Designing a minibinder against adenylyl-sulfate kinase

The target is adenylyl-sulfate kinase from Alphaproteobacteria: MSLTGLPGVGKSTIAKRVAKDTGALWLWIDQIEVAMKASHMVTDDLADAGYAAAQAVARGALRQGFDVIADCVNPIMLTRAAWRALADDTGARFITVELKCSDQDAHRRRIETRQIDLPGWVGPDWQAVQDRTYEPMLDADVRLDTGLTSVEAAVERLSRALEAAKQET

The starting binder is: SEERRILRQFRFVFRVAERFLARSTLETIEGDVEKARESFNRLLALHESRLSEEVVERLRRRFEEIVERQRREARERARRAQ

Structure prediction before any mutation:
């Protein structure tokens, strides 16, 4: 399962819950990047390194038969294509999910007030979220709006989609 | 610092594009280049009013250098496979 969406739309909250409910491996790219920034590299500009590392871990997990929830922004078609190619290379089922939040006031409040249990993590401010390149994913298998749908309903829908994909083999 | 944040997004797109095009064949490379260019142009359109013309020109040239290098590498990979 490959998630797509801007910061603050609810990706990590939903991914954590779906992973717990289904046993899928939650690959949280922010967690990987924080660890890299705290390492010997000592840099705040990782470019694509978090994606490259997460994709390497995902390849190993998929080959062993684990389900994976890739939790990242996926702002451009090129990163999304990389996740698809990984699924094809490993013979895994591929489910794409775009999350958005149409309630701009709620989305802004989540960005401005959110705290994540990830020491050393620094999130974007609202202007940085508004200025971020993001290509809409109209062809996603599942499109969810957390401005209209509860977290509980989103988790249920994605957990069912992941379980259904397992049974298609 | 705003310019620095914008330039980090371009570095991200350049690295992702390089990795994306590194998988291209002679058959797919021109279609894949068009996809990469679309992502680059969207990012540029979003920010170009906040960048000097000199910086914008440098970013365009850097992108085309990446494309030309990847075309050459795709031709070289195809030659080795023969």

All structures and outcomes here are computed predictions, with nothing measured in the lab.

Problem: The first round tries R15F/A36L/R42I. The binder's Arg15 rests on the target's Ala47 and Asp48, Ala36 grazes the target's Leu78, and Arg42 lies against its Glu135. How does the variant compare with the parent sequence, meaning the best design so far?

Solution: It ranks far worse. Phe15 keeps the same neighbours and Leu36 meets Leu78, but Ile42 hardly reaches Glu135. Removing two positive charges beside acidic residues may be costly, though no single substitution can be blamed.

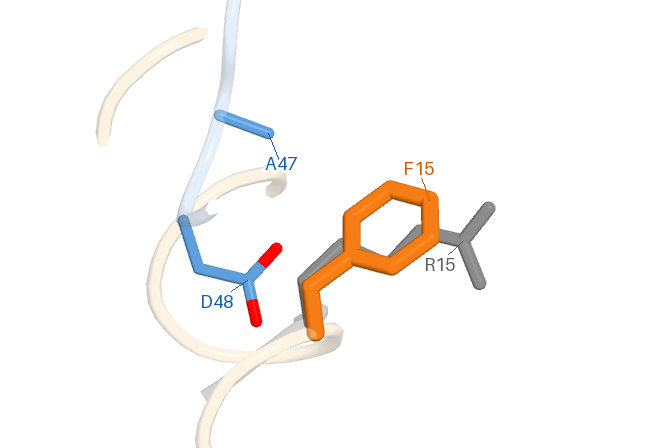
R15F beside the target's Ala47 and Asp48, with the old side chain gray, the new one orange and target residues blue. Dashes in these pictures mark polar contacts in a single prediction; the discussion ignores those that don't recur across predictions.

Problem: The binder's Ala36 only brushes the target's Leu78. What does A36I do on its own?

Solution: The modelled interaction gets weaker. Ile36 packs against Leu78, but the binder's Val16 and Ser39 lose the target's Ile76, and Phe12 loses Pro75. Extra bulk here probably disturbs how the neighbours sit.

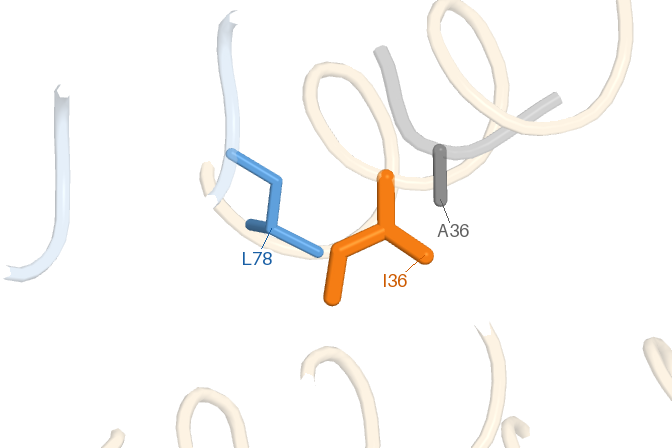
A36I next to the target's Leu78.

Problem: The binder's Lys35 leans on the target's Met77. How does K35N fare?

Solution: It ranks about level with the parent sequence, which stays. Asn35 also touches Met77, suggesting that lysine's charge adds little here.

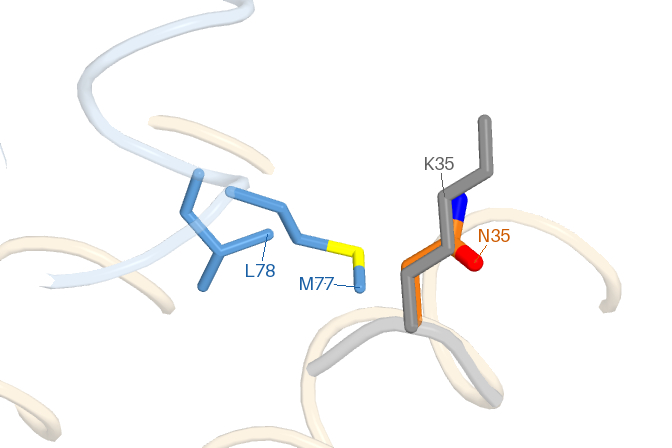
K35N with the target's Met77 and Leu78.

Problem: K35I replaces the same lysine, still resting on the target's Met77. What follows?

Solution: The variant scores above the parent sequence and takes its place. Ile35 contacts the target's Met77, Leu78 and Ala81. A nonpolar side chain likely suits this greasy patch better than either lysine or asparagine.

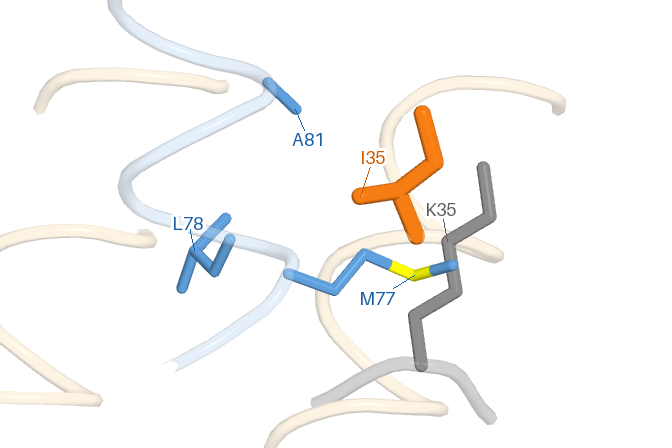
K35I with the target's Met77, Leu78 and Ala81.

Problem: The binder's Val13 barely reaches the target's Ile76 and Leu78. What comes of V13F?

Solution: The design is more likely to bind, by the model, and V13F is carried forward. Phe13 packs against both residues, and the binder's Phe12 gains contact with Ile76, although Ile35 loses Leu78. The ring seems to fill space that valine leaves empty.

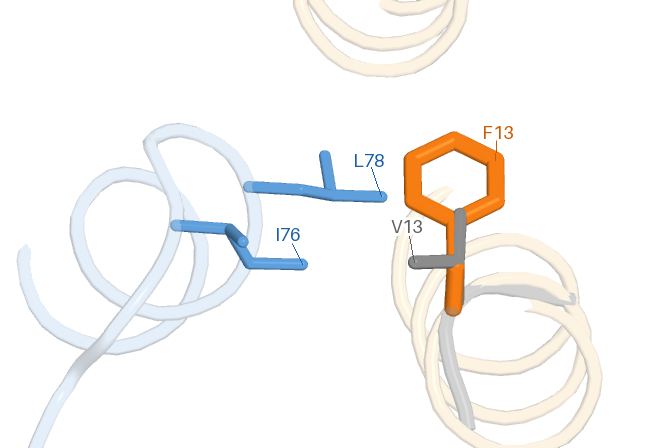
V13F facing the target's Ile76 and Leu78.

Problem: The binder's Phe20 sits on the target's Leu78, Ala81 and Ala82. Does F20Y change anything?

Solution: The ranking hardly moves, and the parent sequence stands. Tyr20 covers the same residues, so the ring appears to do the work, with the hydroxyl simply tolerated.

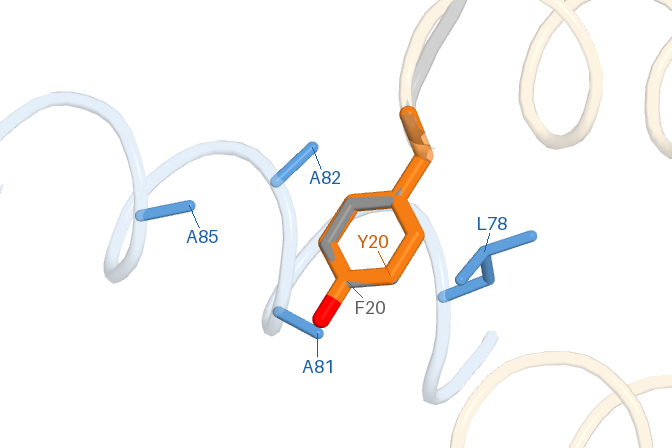
F20Y near the target's Leu78, Ala81, Ala82 and Ala85.

Problem: Consider F12V/A17Y/H47L. The binder's Phe12 spans the target's Ala47, Asp48, Tyr51, Ile76 and Thr79, Ala17 skims Leu78, and His47 hydrogen-bonds to the target's Thr133. Where does this combination rank?

Solution: It scores far below the parent sequence. Tyr17 reaches Ile76 and Leu78, but Val12 retains only Ala47, and Leu47 touches Thr133 without the hydrogen bond. Losing the broad footprint of Phe12 is a plausible cause, though this round cannot separate the substitutions.

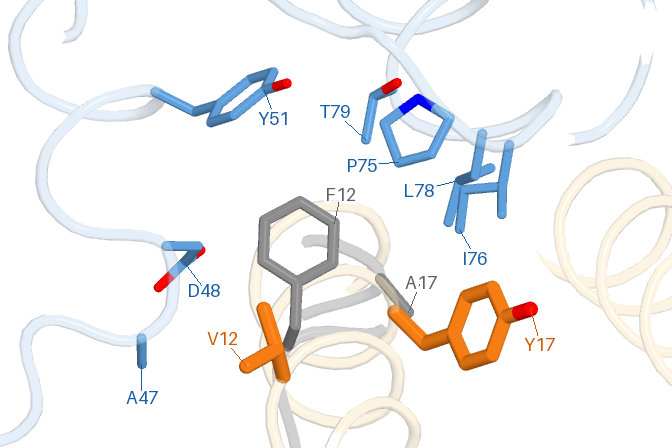
F12V and A17Y amid the target's Ala47, Asp48, Tyr51, Ile76, Leu78 and Thr79.

Problem: Next is R19Q/F20Y/R42E. The binder's Arg19 forms a salt bridge with the target's Asp48, touches Ala52 and hydrogen-bonds to Gln55. Phe20 covers the target's Leu78, Ala81 and Ala82, while Arg42 lies on Met77 and pairs with Glu135. What is the result?

Solution: The variant ranks worse. Gln19 keeps Ala52 and Gln55 but loses the salt bridge, and Glu42 puts a negative charge near Glu135. Tyr20 holds the same contacts and is neutral alone, so the charge changes are the likelier culprits, singly or together.

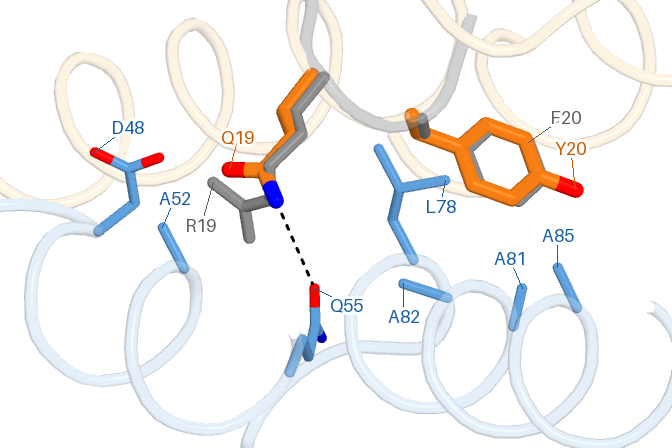
R19Q and F20Y with the target's Asp48, Ala52, Gln55, Leu78, Ala81 and Ala82.

Problem: In the binder, Gln9 rests against the target's Thr133, His47 hydrogen-bonds to it, and Phe20 lies over the target's Leu78, Ala81 and Ala82. How does Q9E/F20Y/H47N compare?

Solution: The modelled interaction gets stronger, and all three substitutions enter the parent sequence. Glu9 hydrogen-bonds to both the backbone and side chain of Thr133, Asn47 preserves the bond histidine made, and Tyr20 packs as phenylalanine did. The binder's Arg5 also settles against the target's Asp131 and Arg132. A better grip on this loop may explain the gain, but neither Q9E nor H47N is isolated.

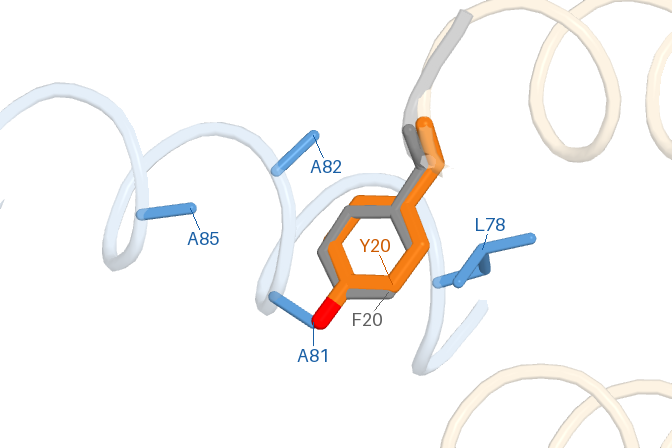
F20Y alongside the target's Leu78, Ala81, Ala82 and Ala85.

Problem: The binder's Phe12 touches the target's Ala47, Asp48, Tyr51, Ile76 and Thr79. What happens with F12I?

Solution: The design is less likely to bind, by the model. Like valine, Ile12 reaches only Ala47, and the binder's Glu9 loses its backbone hydrogen bond to the target's Thr133. Being hydrophobic is apparently not enough without the reach of the ring.

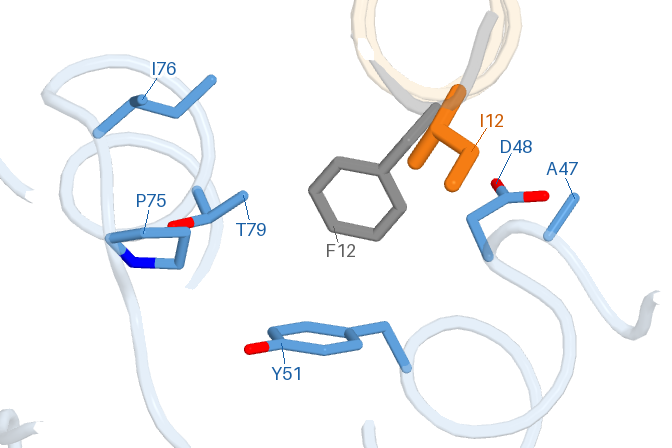
F12I among the target's Ala47, Asp48, Tyr51, Pro75, Ile76 and Thr79.

Problem: F12Y adds a hydroxyl to that same binder ring, which has the same target neighbours. How does it rank?

Solution: It falls below the parent sequence. Tyr12 keeps the target's Ala47, Asp48 and Tyr51 but loses Ile76 and Thr79, and the binder's Arg11 gives up its salt bridge to Asp45. The site seems to fit phenylalanine closely, with little room for a polar tip.

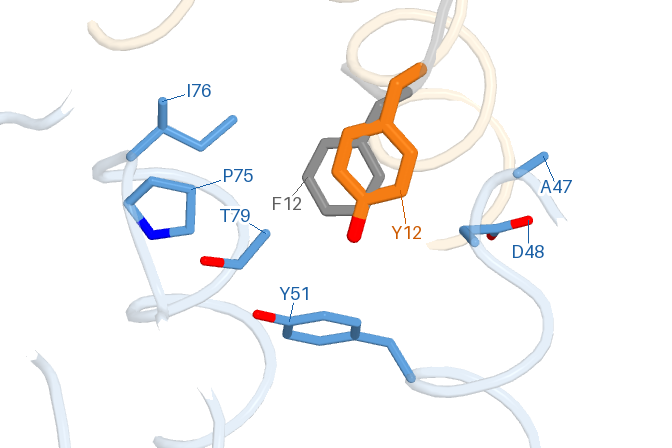
F12Y among the target's Ala47, Asp48, Tyr51, Pro75, Ile76 and Thr79.

Problem: The binder's Arg8 lies against the target's Asp45 and forms a salt bridge with it. What is the effect of R8M?

Solution: The two designs rank about the same, so Arg8 stays. Met8 keeps the packing without the charge. The bridge may be dispensable because the binder's Arg11 also pairs with Asp45.

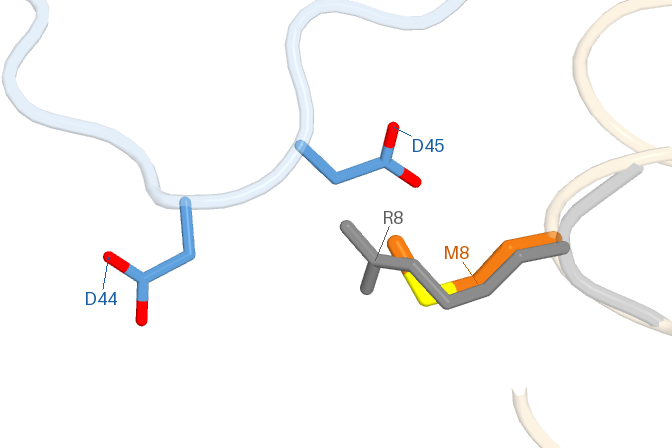
R8M near the target's Asp44 and Asp45.

Problem: Phe10, in the binder's first helix, has no lasting contact with the target. What does F10L do?

Solution: The modelled interaction is essentially unchanged, and the substitution is not kept. Leu10 also stays clear of the target, which probably explains the indifference.

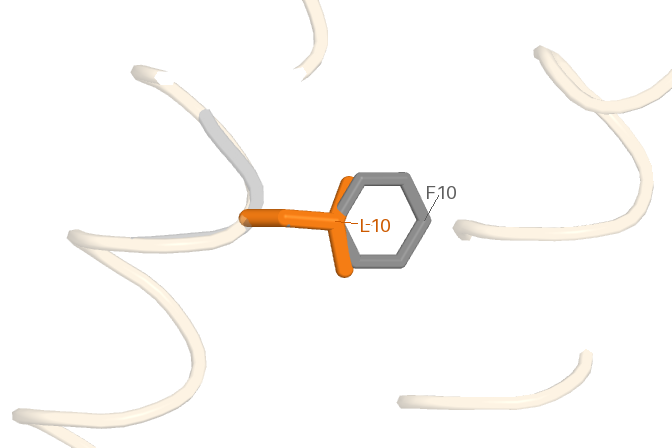
F10L, with no target residue close enough to draw.

Problem: The binder's Glu9 packs against the target's Thr133 and hydrogen-bonds to its backbone and side chain. What if E9K reverses the charge?

Solution: The variant ranks worse. Lys9 still touches Thr133 and bonds to its side chain, but the backbone bond disappears, and the binder's Arg5 lets go of the target's Asp131 and Arg132. A carboxylate can accept a hydrogen bond from a backbone amide, which lysine's side chain cannot, and it may also steady Arg5.

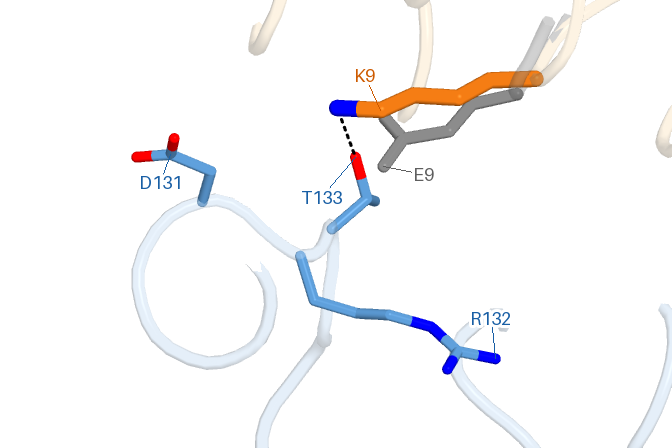
E9K by the target's Asp131, Arg132 and Thr133.

Problem: Now take E9R/R11E/E38R. The binder's Glu9 holds the target's Thr133, Arg11 pairs with its Asp45, and Glu38 rests on its Met77. How do these charge reversals fare?

Solution: The modelled interaction gets weaker. Arg9 bonds to the Thr133 side chain and the target's Asp131 backbone, yet the binder's Arg5 loses its contacts, as it does with E9K. Glu11 has no steady partner, while Arg38 stays on Met77. The changes at positions 9 and 11 could both contribute, in unknown shares.

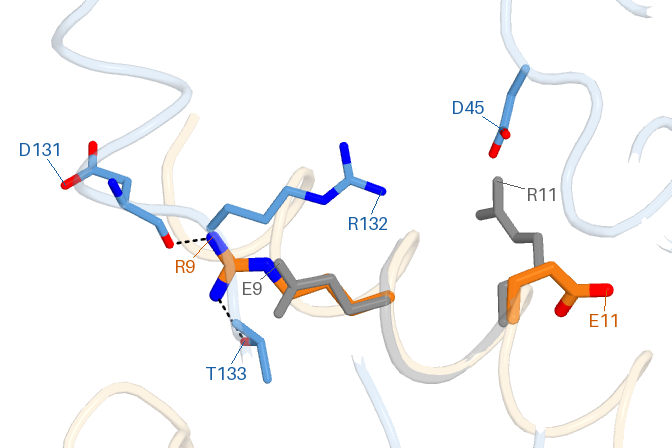
E9R and R11E with the target's Asp45, Asp131, Arg132 and Thr133.

Problem: The binder's Phe13 covers the target's Ile76 and Leu78. How does F13Y compare?

Solution: It scores on a par with the parent sequence, and Phe13 remains. Tyr13 touches the same pair, so this site, unlike position 12, seems to have room for a hydroxyl.

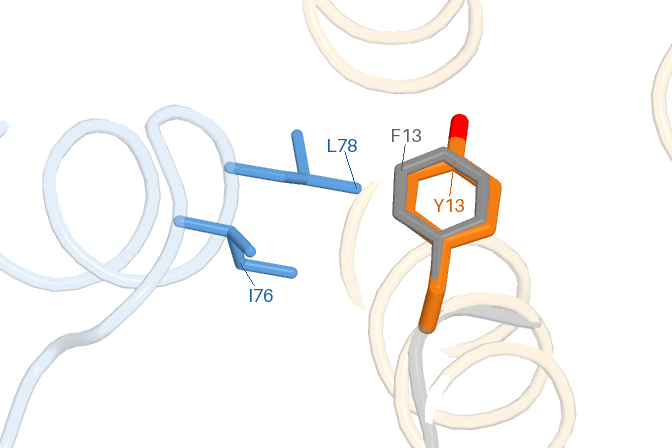
F13Y against the target's Ile76 and Leu78.

Problem: The binder's Val16 sits against the target's Leu78 and Thr79. What comes of V16L?

Solution: By the model, binding is about as likely as before, and Val16 is retained. Leu16 meets the same residues, while the binder's Phe12 and Phe13 lose the target's Ile76 and Arg15 loses its salt bridge to Asp48. The contacts do not explain why those losses cost so little.

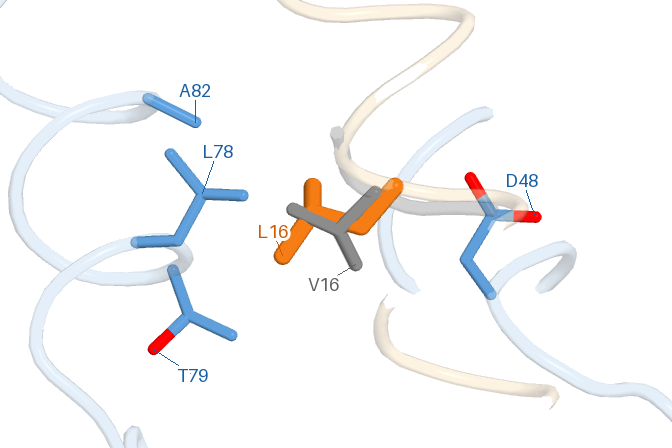
V16L near the target's Asp48, Leu78, Thr79 and Ala82.

Problem: Glu53, in the binder's third helix, makes no steady contact with the target. What does E53P do?

Solution: The ranking is much the same, and the parent sequence is kept. Pro53 makes no steady contact either. Proline often disrupts helices, but it may be tolerated here because it lies away from the interface.

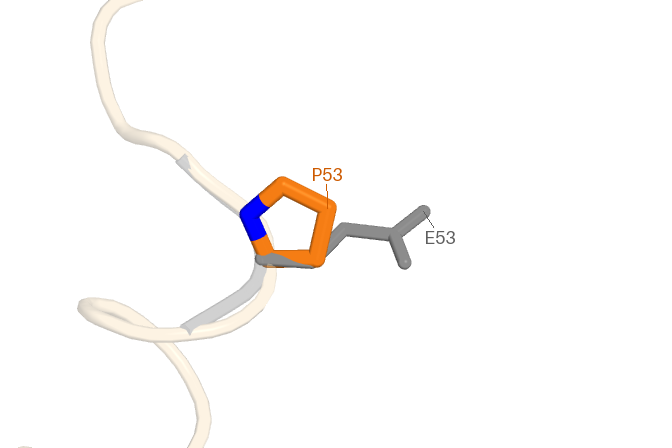
E53P, with no target residue near enough to show.

The best design overall carries Q9E/V13F/F20Y/K35I/H47N. It ranks far better than the starting binder, and its interface is predicted with confidence. Its sequence is: SEERRILREFRFFFRVAERYLARSTLETIEGDVEIARESFNRLLALNESRLSEEVVERLRRRFEEIVERQRREARERARRAQ

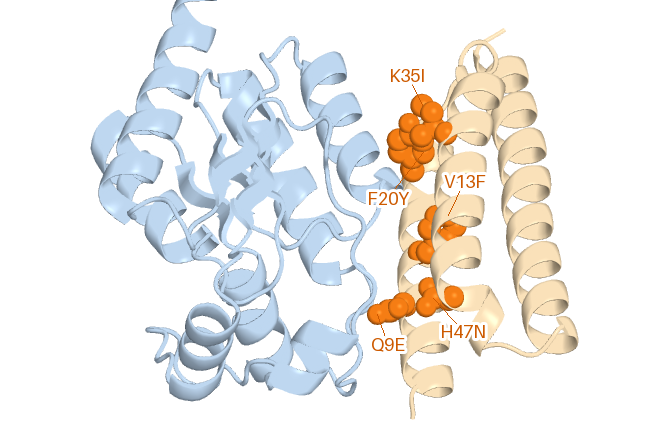
The whole final complex, with the target pale blue, the binder pale orange and side chains that differ from the start as orange spheres.

Against this target, the predictions favor nonpolar cover for the patch around its Ile76, Met77 and Leu78. On the binder, that means phenylalanine at 12, either phenylalanine or tyrosine at 13 and 20, valine or leucine at 16, and a small alanine at 36. Isoleucine is favored at 35, although its own contacts do not persist in the final model.

Around that patch, the predictions favor matched polar partners. The binder's Glu9 and Asn47 hydrogen-bond to the target's Thr133, with Arg5 on Asp131 and Arg132. The binder's Arg11 pairs with the target's Asp45, Arg15 and Arg19 with Asp48, and Arg42 with Glu135, though the evidence for keeping these four comes only from combined substitutions. Positions 8, 10 and 53 tolerate the replacements tried. The changes to avoid, by the model, are a smaller side chain or a hydroxyl at 12, extra bulk at 36, a positive charge at 9 and, less certainly, acidic residues facing the target's own carboxylates.